Designing a minibinder against a Rhizoctonia solani PLAT domain protein

The starting design is a 90-residue minibinder that lays its second and third helices, with neighbouring loops, across a loop-rich face of a PLAT domain-containing protein from Rhizoctonia solani. All structures and binding outcomes here are computed predictions, not laboratory measurements.

Target sequence: MLEEGIYLIHCVEGNRGLVVPPGAPIMSPVECTSHAQASDIHVRRVGSAYVLRPVQAPPVPGGIVLGAHDNADPEMVVLAPSGVEFMYTEWAIEHNGDDSDGNKKYEIHTTSGPGNQYWTSTGEGTPCGVQIVLQGSEGKESQQWVLKKIQ

Starting binder sequence: PSRIARRALRLAERALELAERLERAGKVNRASVNLLRYLAYYLRAILRRAESGGSSDSSFYGYGYSDEEYARLFLSYIERFWRRLEERAR

The binder's Leu35, Tyr42, Tyr70 and Leu73 cover the target's loop from Pro25 to Pro29, while its Phe81, Arg84, Leu85 and Arg88 gather around target Phe86. Each candidate makes several replacements in the parent, the best design so far, and they share its outcome.

Problem: Do N29A, S32D, Y63I and R80I weaken the interaction with the target?

Solution: Yes, the predicted interaction weakens. Binder Ala29 loses asparagine's hydrogen bond to the backbone of target Gly83, and Asp32 brings a negative charge near target Glu85, which probably repels it. Ile63 leaves target Pro22, and Ile80 gives up a salt bridge to target Glu75. The starting design remains the parent.

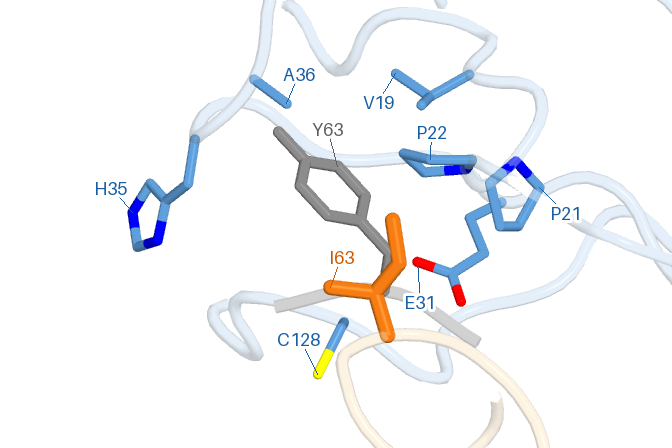
Y63I near target Pro21, Pro22 and Glu31, with the old side chain gray, the new one orange and target residues blue. In every panel, a dashed line is a polar contact in that particular model; the text goes by what most predictions agree on, which may be fewer bonds.

Problem: After G62Y, G64S, Y65N and F81I, how well does the binder bind?

Solution: Less well than before, by prediction. Binder Tyr62 gains contact with target Pro22, but Asn65 loses tyrosine's hold on target Pro29 and Gln131, and Ile81 no longer reaches target Val84 and Phe86. Removing these rings plausibly costs more buried surface than Tyr62 adds. The parent stays.

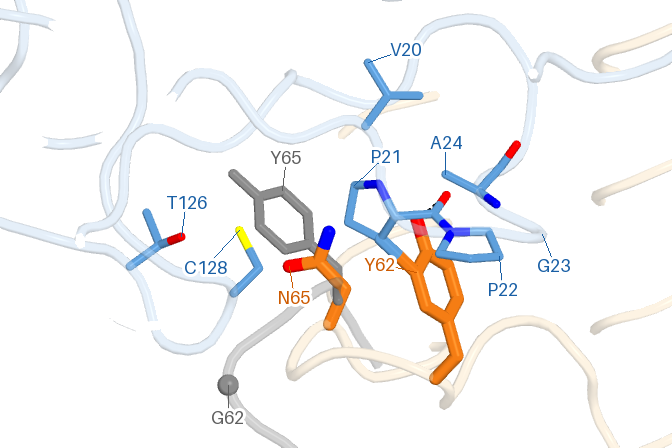
G62Y and Y65N near target Pro21, Pro22 and Cys128, with the old binder laid onto the new pose.

Problem: How do R48E, Y63N, S76R and F81Y alter recognition of the target?

Solution: Predicted recognition improves. On the third helix, binder Tyr81 keeps the ring against target Val84 and Phe86 and adds a hydrogen bond to the backbone of target Glu85. That is a likely source of the gain, since Asn63 retains only target Pro21, and Glu48 and Arg76 make no lasting contact. This candidate becomes the parent.

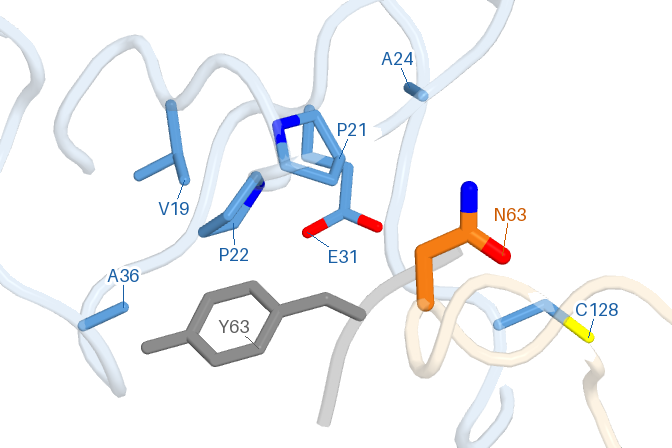
Y63N beside target Pro21, Pro22 and Glu31.

Problem: Do N29S, L35W, L73I and R84I make the binder bind better?

Solution: No, it is predicted to bind far worse. Binder Trp35 keeps leucine's partners and reaches target Phe86, but its bulk may displace its neighbours: Ser29 and Ser32 lack the parent's bonds to the target backbone. Ile73 only grazes the target, and Ile84 cannot pair with target Asp70. The parent stays.

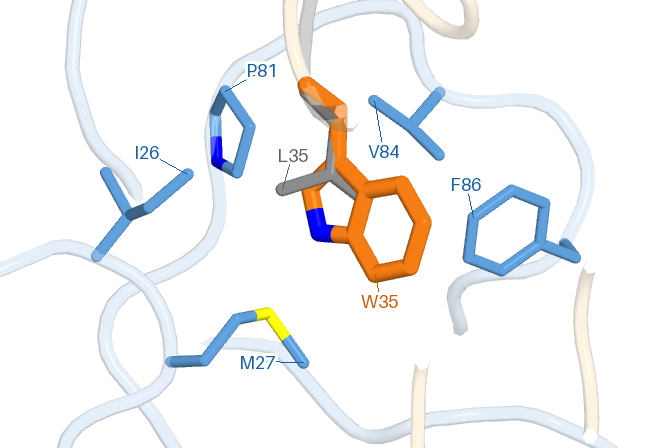
L35W among target Ile26, Met27, Pro81, Val84 and Phe86.

Problem: Do Y77L, Y81E, R84V and E87T make a better or a worse binder?

Solution: A far worse one in the prediction, which finds no reliable placement for it. The parent's Tyr77 lies against target Met27 and His69, its Tyr81 against target Val84 and Phe86, and its Arg84 pairs with target Asp70. Removing all three, and adding an acid beside a nonpolar patch, probably undoes the third helix's grip. The parent stays.

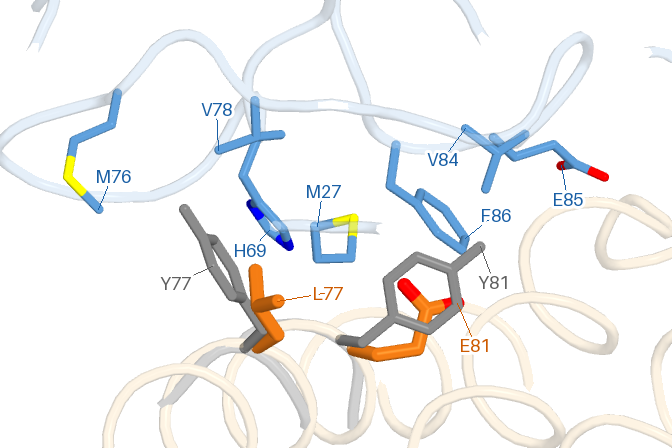
Y77L and Y81E near target Met27, His69 and Phe86, with the variant laid onto the earlier design's pose.

Problem: Is binding increased, decreased or unchanged by Y42F, Y61R, L73I and Y81F?

Solution: Predicted binding is decreased. Binder Phe42 and Ile73 keep their proline partners, but Arg61 leaves target Pro25, and Phe81 loses both target Val84 and the bond to the Glu85 backbone. This fits a useful role for Tyr81's hydroxyl, without isolating it. The parent stays.

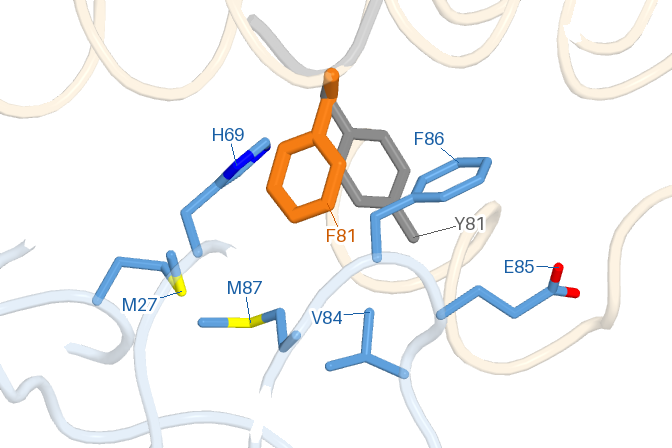
Y81F beside target Val84, Glu85 and Phe86.

Problem: Do L35M, Y65E, Y70R and F74I weaken the interaction?

Solution: Yes, the modelled interaction weakens greatly. Binder Met35 keeps leucine's partners, so the clearer damage lies elsewhere. Glu65 loses target Pro29 and Gln131, Arg70 merely brushes target Pro25 and drops the bond to Ser28, and Ile74 falls out of contact. Aromatic rings nest well against prolines, and these substitutes apparently cannot. The parent stays.

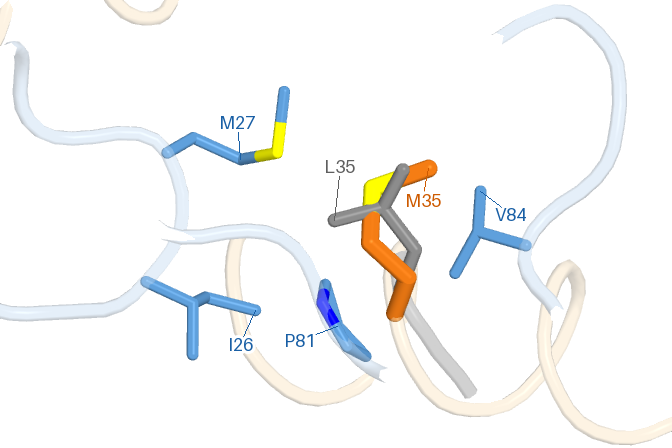
L35M among target Ile26, Met27, Pro81 and Val84.

Problem: After Y65N, L73F, R80I and R88P, how well does the binder bind?

Solution: Much less well, the prediction suggests. Binder Phe73 adds target Met76, and Ile80 keeps arginine's neighbours. However, Asn65 abandons target Pro29 and Gln131, and Tyr70 loses its bond to target Ser28. Pro88 gives up target Glu85 and Phe86 and may distort the helix end. The parent stays.

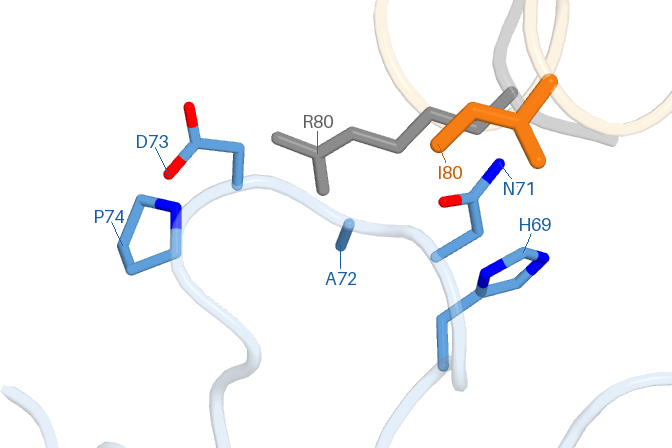
R80I near target His69, Asn71 and Ala72.

Problem: How do Y42F, G62P, Y77F and E79R alter recognition?

Solution: Recognition is predicted to improve. Where glycine made no lasting contact, binder Pro62 meets target Pro22, Gly23 and Ala24, and it may also stiffen the binder's loop. Phe42 and Phe77 keep their partners without hydroxyls. Arg79 makes no steady contact, though its charge may suit the acidic target. The unchanged Arg76 now bonds to the backbone of target Pro74. This candidate becomes the parent.

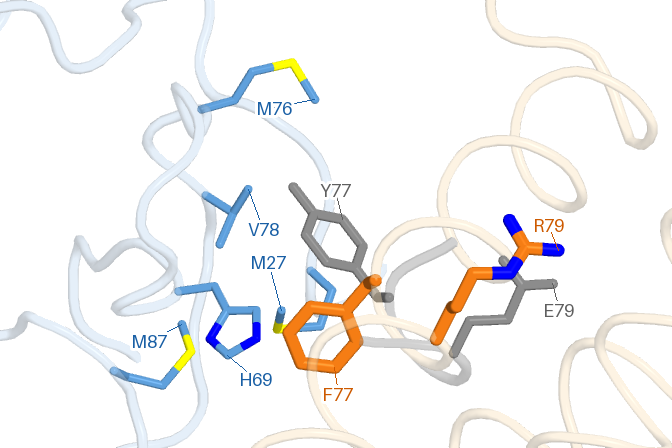
Y77F and E79R, with target Met27, His69 and Met76.

Problem: Do Y61W, R80H, Y81R and R84E make the binder bind better?

Solution: No, predicted binding is worse. Binder Trp61 still covers target Pro25, but His80 loses the salt bridges this parent makes to target Asp73 and Glu75. Arg81 forms hydrogen bonds yet leaves target Val84 and Phe86. Glu84 faces target Asp70 with a like charge, probably turning attraction into repulsion. The parent stays.

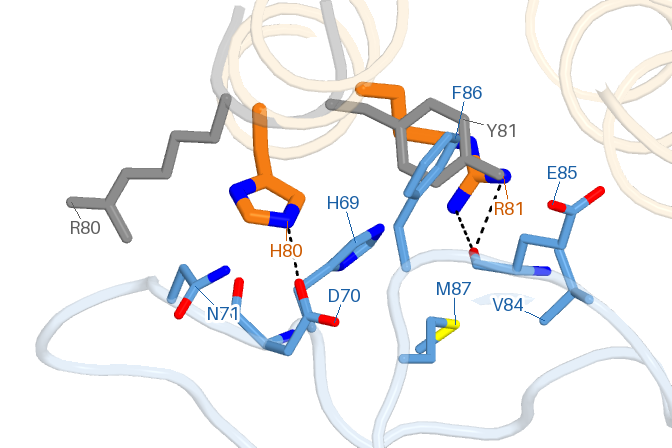
R80H and Y81R near target His69, Asp70, Glu85 and Phe86.

Problem: Do S32A, L35V, Y38F and L73S make a better or a worse binder?

Solution: A much worse binder, as modelled. Binder Ala32 and Phe38 lack the hydroxyls that bonded to the target backbone at Glu85 and Ile26. The shorter Val35 misses target Met27, and Ser73 leaves target Pro29. The unchanged Tyr61 and Tyr65 also lose their contacts, suggesting that the whole binder shifts. The parent stays.

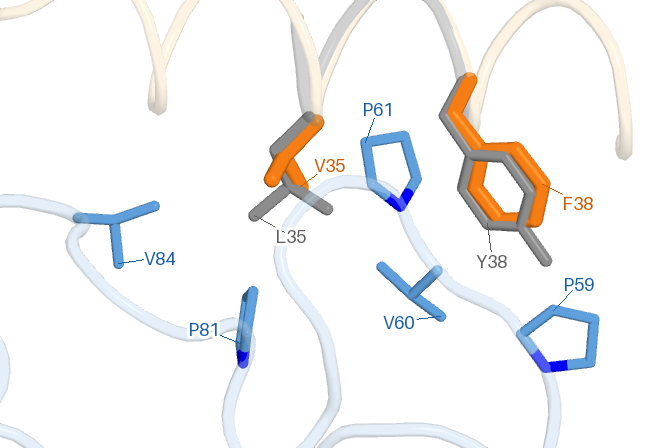
L35V and Y38F near target Val60, Pro61, Pro81 and Val84, with the old binder laid onto the new pose.

Problem: Is binding increased, decreased or unchanged by F42Y, P62G, N63Y and Y70F?

Solution: Decreased, in the prediction. Binder Tyr42 and Tyr63 gain hydrogen bonds to the target backbone at Ile26 and Pro29. But Gly62 surrenders the target's stretch from Pro22 to Ala24, and Phe70 cannot bond to target Ser28. Those losses, perhaps with a floppier loop, appear to outweigh the gains. The parent stays.

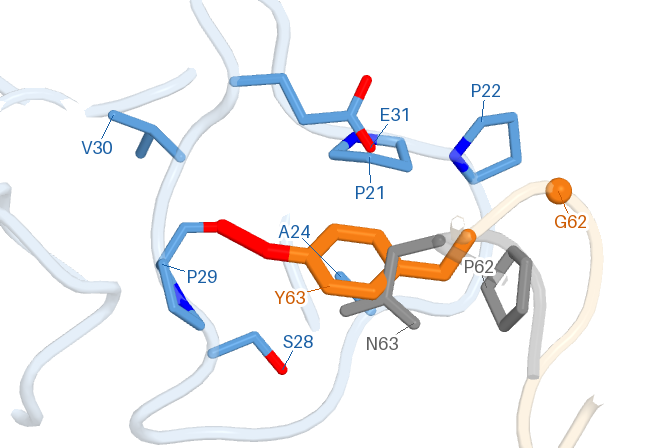
N63Y and P62G near target Pro21, Pro22, Ala24 and Pro29.

Problem: Do Y65F, Y70F, Y81I and L85M weaken the interaction?

Solution: Yes, it is computed to weaken. Binder Phe65 and Phe70 keep their ring contacts but lose hydrogen bonds to target Gln131 and Ser28. Ile81 loses target Val84 and Glu85, while Met85 still touches target Phe86. Nonpolar contact alone seems not to make up for all three tyrosines. The parent stays.

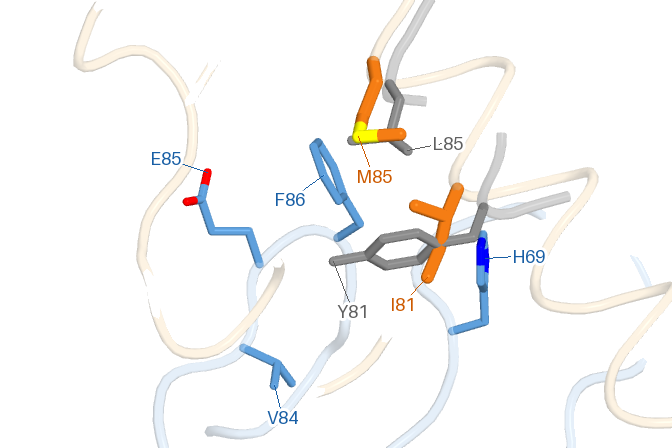
Y81I and L85M beside target His69, Val84, Glu85 and Phe86.

Problem: After N63W, Y70W, L85W and R88Y, how well does the binder bind?

Solution: Far less well, according to the prediction. The binder's tryptophans all find new partners, but Trp70 loses the bond to target Ser28, and Tyr88 the salt bridge to target Glu85. The unchanged Tyr61, Pro62 and Phe74 lose contacts too, so the large rings may prop the surfaces apart. The parent stays.

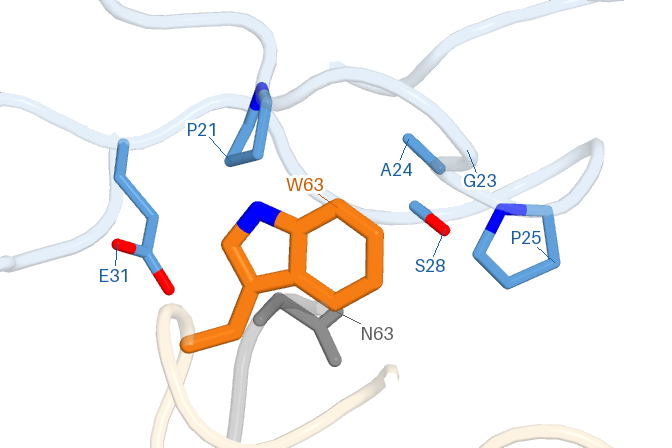
N63W near target Pro21, Ala24 and Glu31.

Problem: How do Y65F, R80I, Y81H and R88A alter recognition?

Solution: Predicted recognition is essentially unchanged. Binder Phe65 keeps its ring on target Pro29, while His81 touches target Phe86 and bonds to His69. Ile80 and Ala88 forfeit salt bridges, and the Gln131 bond disappears. Those pairings seem dispensable here, though the contacts do not fully explain why so little changes. The parent stays.

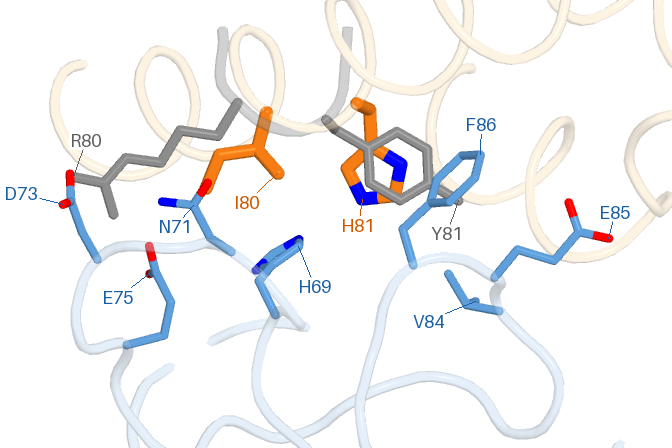
R80I and Y81H near target His69, Asp73, Glu75 and Phe86.

The best design carries R48E, Y63N, S76R and F81Y together with Y42F, G62P, Y77F and E79R. It is predicted to bind far better than the start, with a confidently modelled interface.

Final binder sequence: PSRIARRALRLAERALELAERLERAGKVNRASVNLLRYLAYFLRAILERAESGGSSDSSFYPNGYSDEEYARLFLRFIRRYWRRLEERAR

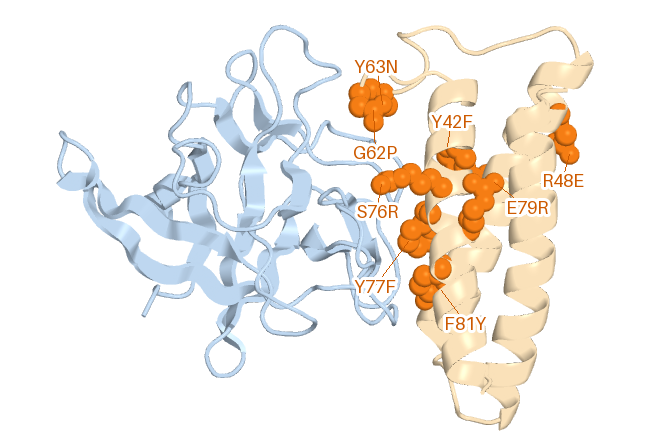
The final complex, with the target pale blue, the binder pale orange and side chains that differ from the start as orange spheres.

With the caution that no replacement is tested alone, the predictions favor covering the target's loop from Pro21 to Pro29 with rings at binder positions 42, 61, 65 and 74, proline at 62, and Tyr70 bonded to target Ser28. Leucine suits binder positions 35 and 73, and phenylalanine serves at 77, against target Met27 and His69.

Around target Val84 and Phe86, they favor an aromatic, hydrogen-bonding side chain at binder position 81, tyrosine or possibly histidine. Binder Asn29, Ser32 and Tyr38 supply bonds to the target backbone, and Arg84 complements target Asp70, while the salt bridges of Arg80 and Arg88 look more negotiable. The predictions disfavor acids beside target Asp70 or Glu85, small or charged substitutes for the rings facing its prolines, and crowding the interface with tryptophans.